Engineer: The site on the flavin prenyltransferase UbiX is a helix flanked by loops, with greasy side chains set among charged and polar ones. How does a small binder cover the first kind without stranding the second away from water?

The target sequence is: MEPKKIIIAITGASGYQYGVIALKLLKQHNIETHLILSKTSELTRSMETDYTLDEVKALATHVNHVNNLASCLSSGSYRPSGMLIAPCSMKTLAEIANGIADNLISRTADVMLKERKPLILLARETPLSLIHIENMKKVTLAGGIIMPPVPSLYIKPQSIDELLEYTVIRALDLMGINLDSNKRWKGNDSSK

The starting 63-residue minibinder is: SYWGLVEAARTPEQYAELKVLDARLMELMNRYAETPDGDDEMNRYYFDEAKATYQQMLAVLRR

Here is the predicted structure of the unmutated complex.
Amino acid sequence: MEPKKIIIAITGASGYQYGVIALKLLKQHNIETHLILSKTSELTRSMETDYTLDEVKALATHVNHVNNLASCLSSGSYRPSGMLIAPCSMKTLAEIANGIADNLISRTADVMLKERKPLILLARETPLSLIHIENMKKVTLAGGIIMPPVPSLYIKPQSIDELLEYTVIRALDLMGINLDSNKRWKGNDSSK
Amino acid sequence: SYWGLVEAARTPEQYAELKVLDARLMELMNRYAETPDGDDEMNRYYFDEAKATYQQMLAVLRR
């Protein structure tokens, strides 16, 4: 059984913490991660969180610069199990939807789609324009999954962090990464 | 609107102020995104101005 390898991209939409939570959960379960940070995610990190860049990088197994298009070829074992873009900006969505693969995030997403590997976008924008919706349609038709990070209040979360964690666990489940998610939902049978 | 903060306005005055700040924030974020990685001075300038503009928007909402 091959070790799972997950690509995590953090882009410049509200919700930087979704990416951090994904890195923390995957690290806790000893899953190899490849982190890609967009330039504008530096702004969202600074605006929304108290995390330093070094703290975030330390959560990942490998860190890849968004402008280094050769890095995914130099990994030596580039056969990822899936890619999560958390959060996904409307710019990144548009690039993926239209085949604009001129940075490592959009290039890697394009590779996921053509190789029929799981690609999950936590697309964060509200309200949505028709252009945003059409781009989501294009990605869906190409085999990607658009998963806006809407609150799942039915779990009766005890904190904002629990709510965000549930969203991330659901996203990882969609790519076949089943963590200890049923510890938070007693009615869920994990007989898989 | 990149952040959706304009839509959080509770009064017409807040809305008008947030629209001006949002336009500036979007411009600053675009300029930051377009600045080459090696241009440390301009990267620092756009980063600091964008963050300051964001804090001004939060201050408008907190009134």

Analyst: All structures and outcomes here come from a model's predictions, with nothing measured in an assay. The binder's second and third helices lie against the target helix that carries Lys39, Leu43 and Met47, and the loop between them reaches the target's His65 and Asn67. Each variant is compared with the parent sequence, the best design so far.

Engineer: What does Phe47→Trp do in the binder's third helix?

Analyst: It is predicted to be harmful. Both rings pack against the target's Glu42, Leu43 and Ser46, so the larger indole finds no new partner, while binder Asp37 loses its hydrogen bond to target Asn67. The extra bulk may shift the binder slightly.

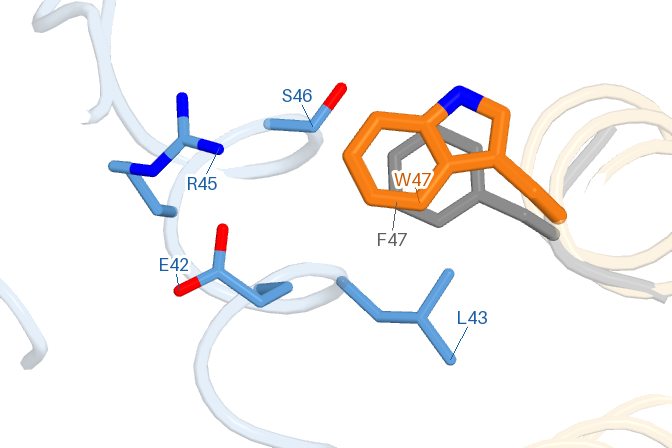
Phe47→Trp beside target Glu42, Leu43 and Ser46, with the old side chain gray, the new one orange and target residues blue. These views use one predicted model apiece and draw its polar contacts as dashes; a bond that most other predictions lack is treated as absent in the text.

Engineer: And Tyr32→Val, in the second helix?

Analyst: That scores far below the parent sequence. Tyr32 rests on the target's Lys39 and Leu43 and hydrogen-bonds to Lys39 through its backbone. With valine, the model cannot place the binder reliably. A short, branched side chain probably covers too little of that surface.

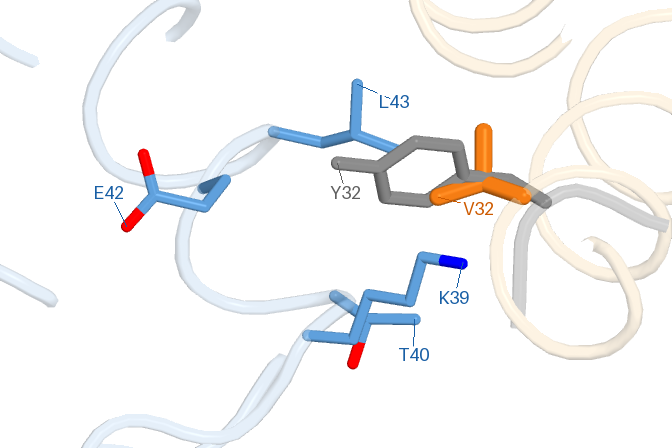
Tyr32→Val near target Lys39 and Leu43.

Engineer: Suppose it comes with a first-helix mutation, as Glu7→Tyr/Tyr32→Val.

Analyst: The pair is predicted to be deleterious, though less so than valine alone. Here Val32 keeps the backbone bond and touches target Lys39 and Leu43. Glu7 only grazes target Pro127 and Tyr7 has no lasting partner, so the contacts do not explain the milder loss.

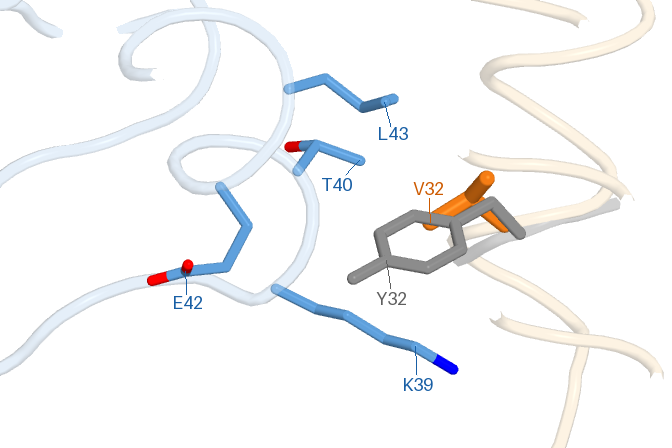
Tyr32→Val in the Glu7→Tyr variant, with target Lys39 and Leu43.

Engineer: What about Leu25→Phe/Tyr32→Met, both in the second helix?

Analyst: Together they are predicted to be very harmful. No dependable pose replaces the one in which Leu25 brushes target Met47 and Tyr32 covers target Lys39 and Leu43. Flexible methionine may be a poor substitute for a flat ring, but Phe25 could share the blame.

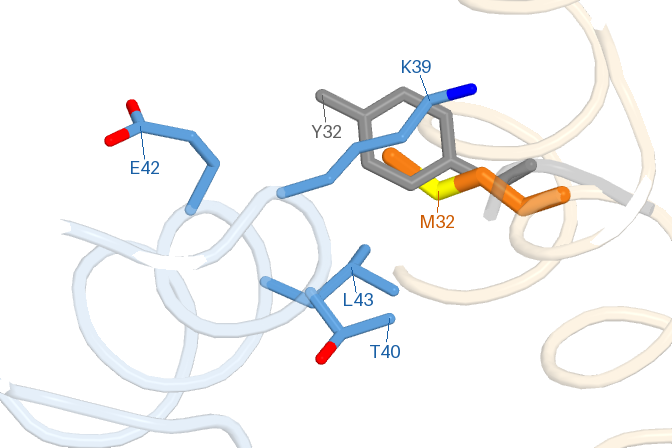
Tyr32→Met in the Leu25→Phe variant, with target Lys39 and Leu43.

Engineer: How does Lys51→Arg fare in the third helix?

Analyst: It is predicted to be neutral. Arginine packs against and hydrogen-bonds to target Ser46 just as lysine does. Either long, positive side chain can donate to that hydroxyl, and the parent sequence stays.

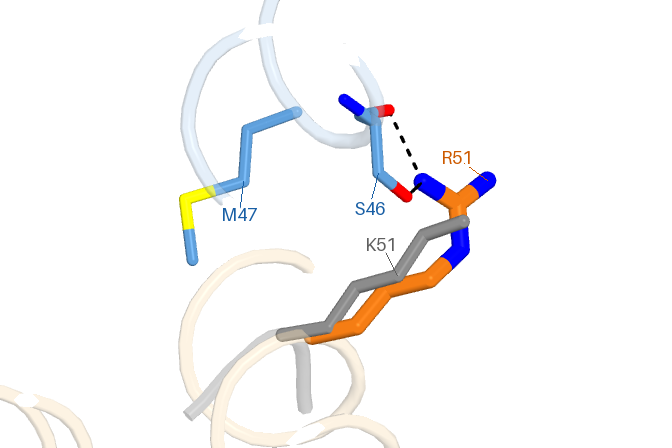
Lys51→Arg beside target Ser46 and Met47.

Engineer: What happens with Glu7→Val/Tyr32→Val?

Analyst: This variant scores below the parent sequence. Val7 makes no stable contact, while Val32 again holds the backbone bond and the packing on target Lys39 and Leu43. Two unlike replacements for Glu7 soften the loss, so removing the glutamate may matter, but neither makes up for the tyrosine.

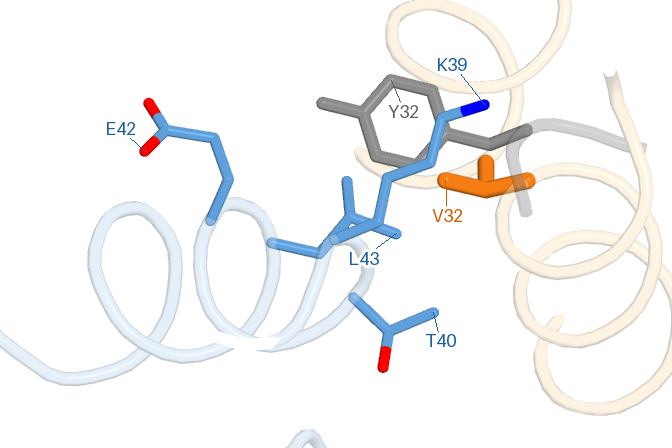
Tyr32→Val in the Glu7→Val variant, with target Lys39 and Leu43.

Engineer: Take Ala33→Met/Asp37→Leu, in the second helix and the following loop.

Analyst: The combination is predicted to be harmful. Ala33 hardly reaches the target, whereas Met33 packs on its Thr40 and Lys91. Leu37 gives up the aspartate's hydrogen bonds to target His65 and Asn67, resting instead against them and Lys39. The added packing may not repay the lost polar bonds, though the two mutations cannot be separated.

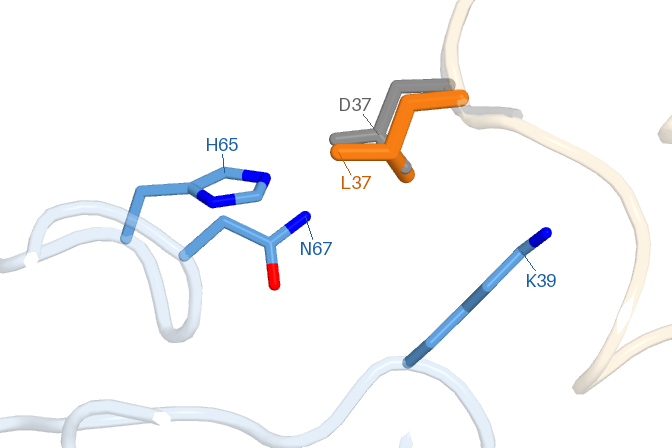
Asp37→Leu in the Ala33→Met variant, with target Lys39, His65 and Asn67.

Engineer: And Tyr32→Lys on its own?

Analyst: It is predicted to be strongly deleterious, and the binder has no trustworthy placement. The mutation removes the ring from target Leu43 and would put a positive charge near target Lys39. Both plausibly count against it.

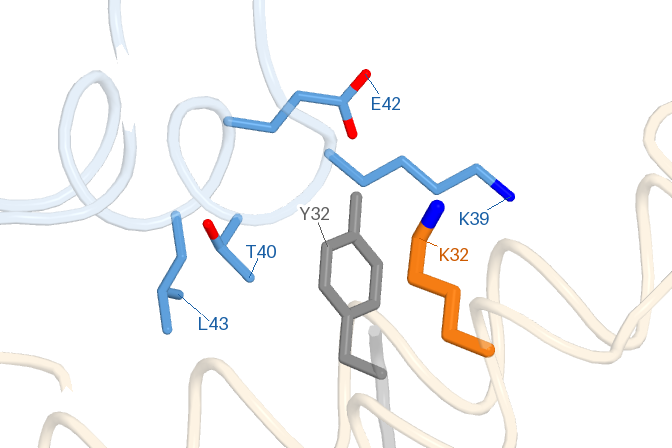
Tyr32→Lys near target Lys39 and Leu43.

Engineer: At the binder's amino terminus, what does Ser1→Tyr/Trp3→Ile do?

Analyst: The pair is predicted to be harmless, without improving on the parent sequence. Trp3 packs on target Ser14, Thr44 and Met47, and Ser1 skims target Glu125, yet neither replacement keeps a steady contact. That suggests the tryptophan's packing contributes little.

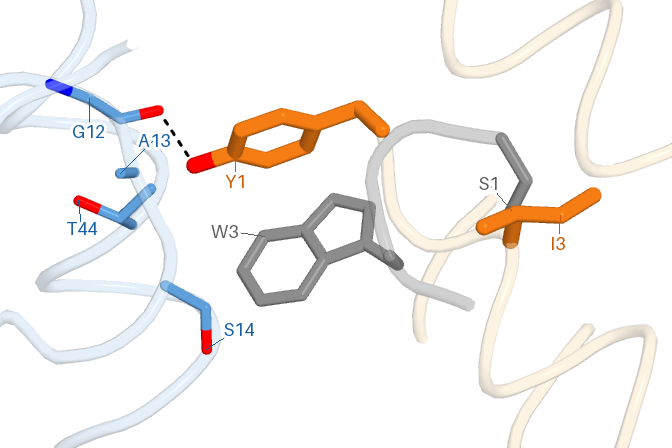
Ser1→Tyr/Trp3→Ile near target Ser14 and Thr44, with the old binder laid onto the new pose.

Engineer: How does Tyr32→Arg compare?

Analyst: It scores below the parent sequence. Arg32 keeps the backbone bond and packing with target Lys39 and adds a hydrogen bond to that residue's backbone, but it loses target Leu43. The new bond may explain why arginine does better than lysine, though it apparently cannot replace the hydrophobic cover.

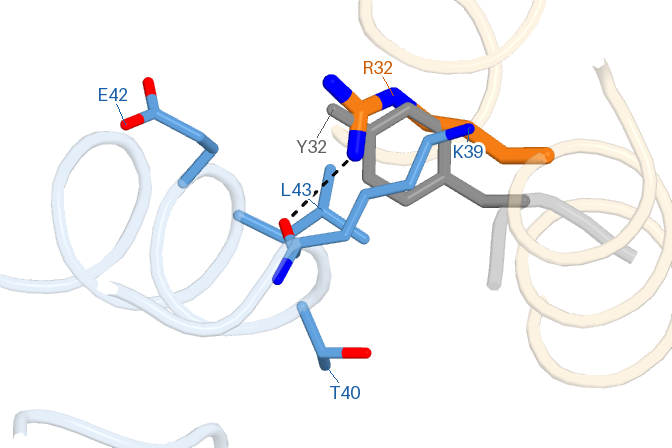
Tyr32→Arg beside target Lys39 and Leu43.

Engineer: What about Tyr32→Asn/Lys51→Arg?

Analyst: That is predicted to be very harmful, and the model settles on no credible pose. Since Arg51 alone is neutral, suspicion falls on Asn32, which is short and polar where tyrosine offers target Lys39 and Leu43 a broad face.

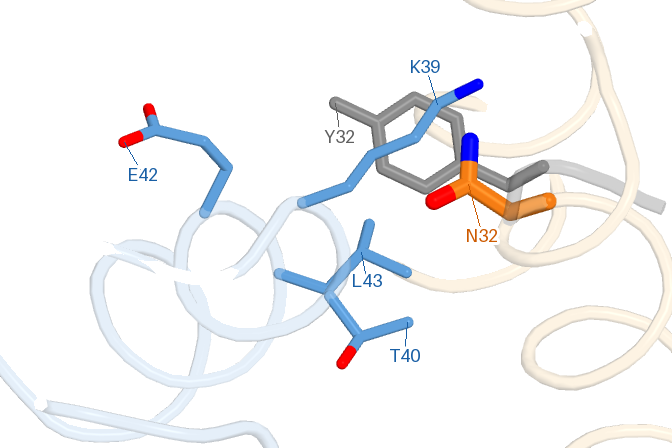
Tyr32→Asn in the Lys51→Arg variant, with target Lys39 and Leu43.

Engineer: And leucine at two positions, Tyr2→Leu/Tyr32→Leu?

Analyst: The predicted effect is deleterious. Leu32 preserves the tyrosine's contacts with target Lys39 and Leu43. Leu2 forms a backbone hydrogen bond to target Arg124, which Tyr2 only grazes, and binder Met29 gains target Thr40. The contacts give no clear reason for the loss, although a ring may fit position 32 more closely.

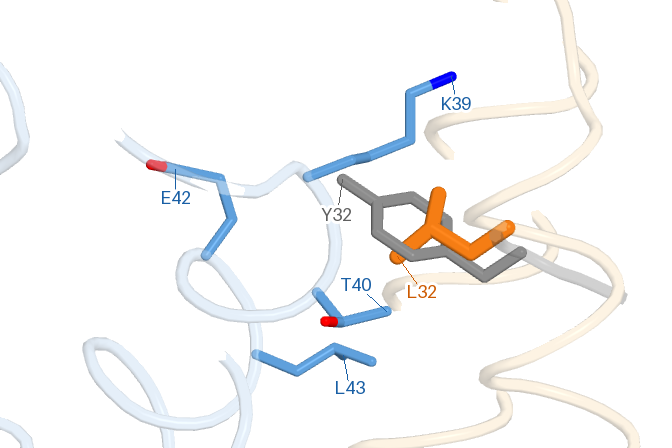
Tyr32→Leu in the Tyr2→Leu variant, with target Lys39 and Leu43.

Engineer: In the binder's loop, what does Asp37→Tyr do?

Analyst: It is predicted to be beneficial and joins the parent sequence. The hydrogen bonds to target His65 and Asn67 give way to packing across Lys39, His65, Val66 and Asn67. Exposed hydrogen bonds compete with water, so a ring covering this patch may be worth more. The earlier leucine does not reach Val66, but that variant also carries Met33, which clouds the comparison.

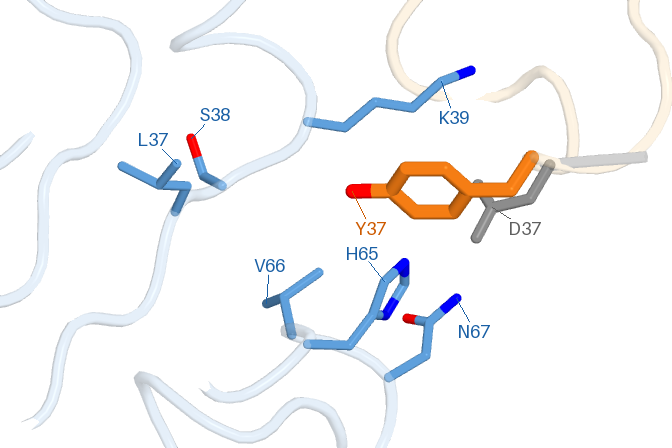
Asp37→Tyr beside target Lys39, His65, Val66 and Asn67.

Engineer: What about Met29→Phe/Asn30→Asp in the second helix?

Analyst: This scores above the Tyr37 parent sequence, and both mutations carry forward. Met29 packs only on target Leu43, while Phe29 spans Thr40, Leu43, Thr44 and Met47. Binder Tyr2 gains packing on target Met47 and a hydrogen bond to Glu48, as binder Trp3 leaves Ser14 and Met47. Position 30 has no stable contact either way, so the ring is the likelier contributor, though it is not tested alone.

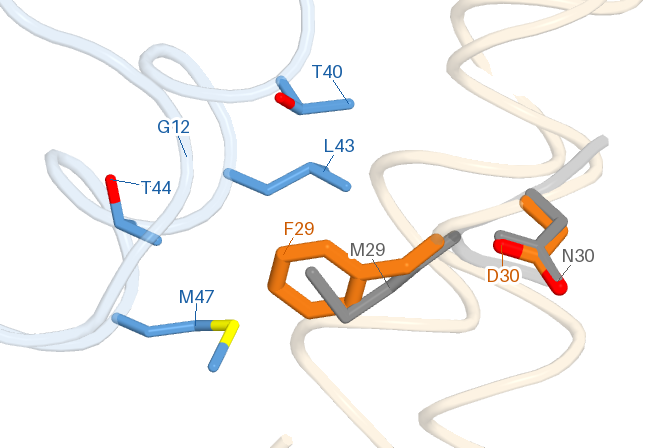
Met29→Phe/Asn30→Asp with target Thr40, Leu43, Thr44 and Met47.

Engineer: What follows from Phe29→Met/Tyr37→Asp?

Analyst: The double reversion scores far below the parent sequence. Met29 retreats to target Leu43, and Asp37 trades the ring's packing for its old hydrogen bonds. Binder Tyr2 loses target Met47 and Glu48, and binder Tyr32 loses Thr40, although Trp3 regains some packing. Asp30 remains, so it evidently cannot sustain the gains without the two rings.

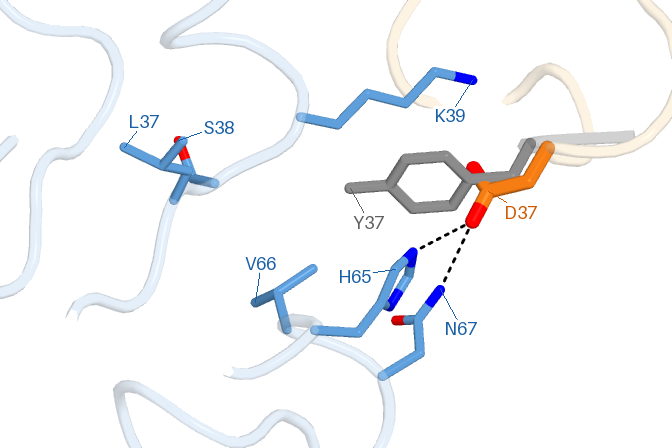
Tyr37→Asp in the Phe29→Met variant, with target Lys39, His65, Val66 and Asn67.

Engineer: How does Asn43→Trp fare in the binder's third helix?

Analyst: It is predicted to be severely deleterious. Asn43 hydrogen-bonds to target Lys39, while tryptophan finds no steady partner. Binder Thr35 gains a bond to Lys39, but binder Lys51 loses its bond to target Ser46. A compact amide probably suits the lysine's charged tip better than a bulky indole.

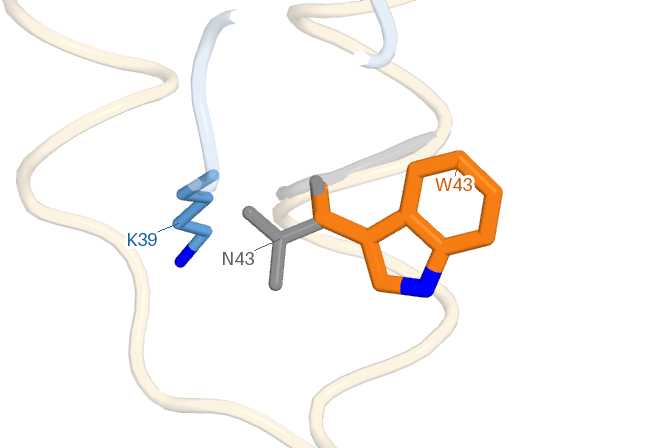
Asn43→Trp near target Lys39.

Engineer: And Ala50→Ile, further along that helix?

Analyst: The model predicts it to be very harmful. Ala50 lightly touches target Leu43, and isoleucine packs on both Leu43 and Met47. However, binder Phe29 loses target Thr44, and binder Tyr2 moves from Met47 and Glu48 toward the target's Gly12 and Ala13. The branched side chain may wedge the helices out of their close fit.

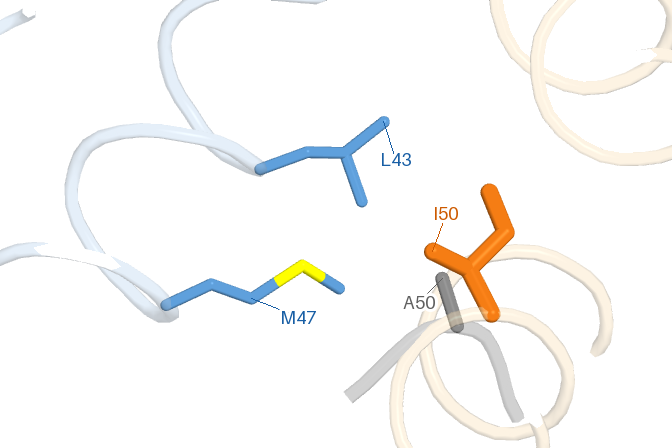
Ala50→Ile beside target Leu43 and Met47.

Engineer: What does Asp22→Tyr do in the second helix?

Analyst: It is predicted to be helpful and is kept. Neither residue makes steady contact with the target. Elsewhere, binder Leu25 now packs on target Met47 and the backbone of binder Ser1 hydrogen-bonds to target Glu125, while the bond from Lys51 to target Ser46 disappears. The effect looks indirect, perhaps through the binder's own packing, and the contacts do not settle it.

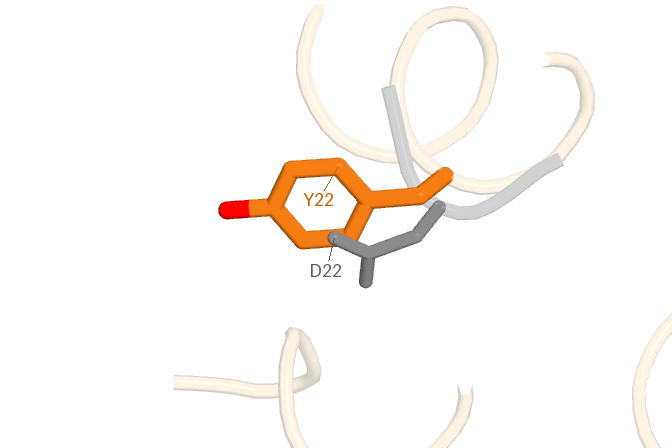
Asp22→Tyr, with no target residue close enough to be drawn.

Engineer: Which design comes out best overall?

Analyst: The one carrying Asp22→Tyr/Met29→Phe/Asn30→Asp/Asp37→Tyr. It scores far above the starting design, and its interface is predicted with confidence.

Its sequence is: SYWGLVEAARTPEQYAELKVLYARLMELFDRYAETPYGDDEMNRYYFDEAKATYQQMLAVLRR

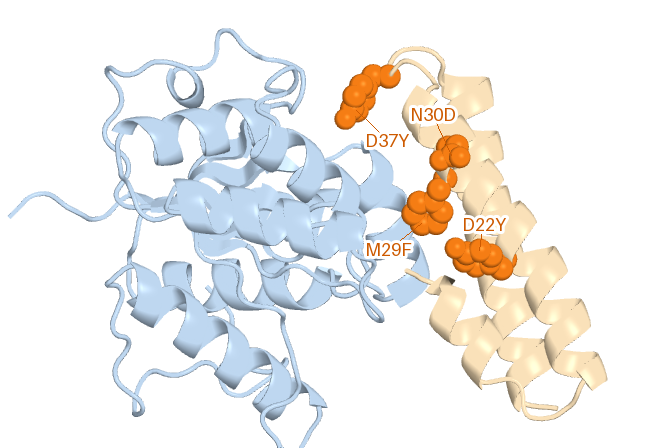
The final complex, with the target pale blue, the binder pale orange and side chains that differ from the start as orange spheres.

Engineer: So what does this target want from a binder?

Analyst: The predictions favor aromatic rings spread over the target helix and the nearby loop. Binder Phe29 covers target Thr40, Leu43, Thr44 and Met47, Tyr32 lies across Lys39 and Leu43, and Tyr37 spans Lys39 and His65 to Asn67. Binder Phe47 covers target Glu42, Leu43 and Ser46, while Tyr2, Leu25 and Tyr54 gather around target Met47. The target's Lys39 also needs polar partners, supplied by the binder's Asn43 and the backbone at Tyr32 and Thr35.

Tyrosine is favored at binder position 22 for less clear reasons, and positions 1, 3 and 51 tolerate the changes tried. The predictions argue against aliphatic, polar or positive replacements for Tyr32, and against extra bulk at binder positions 43, 47 and 50, where a compact amide, a single ring and a small alanine fit best.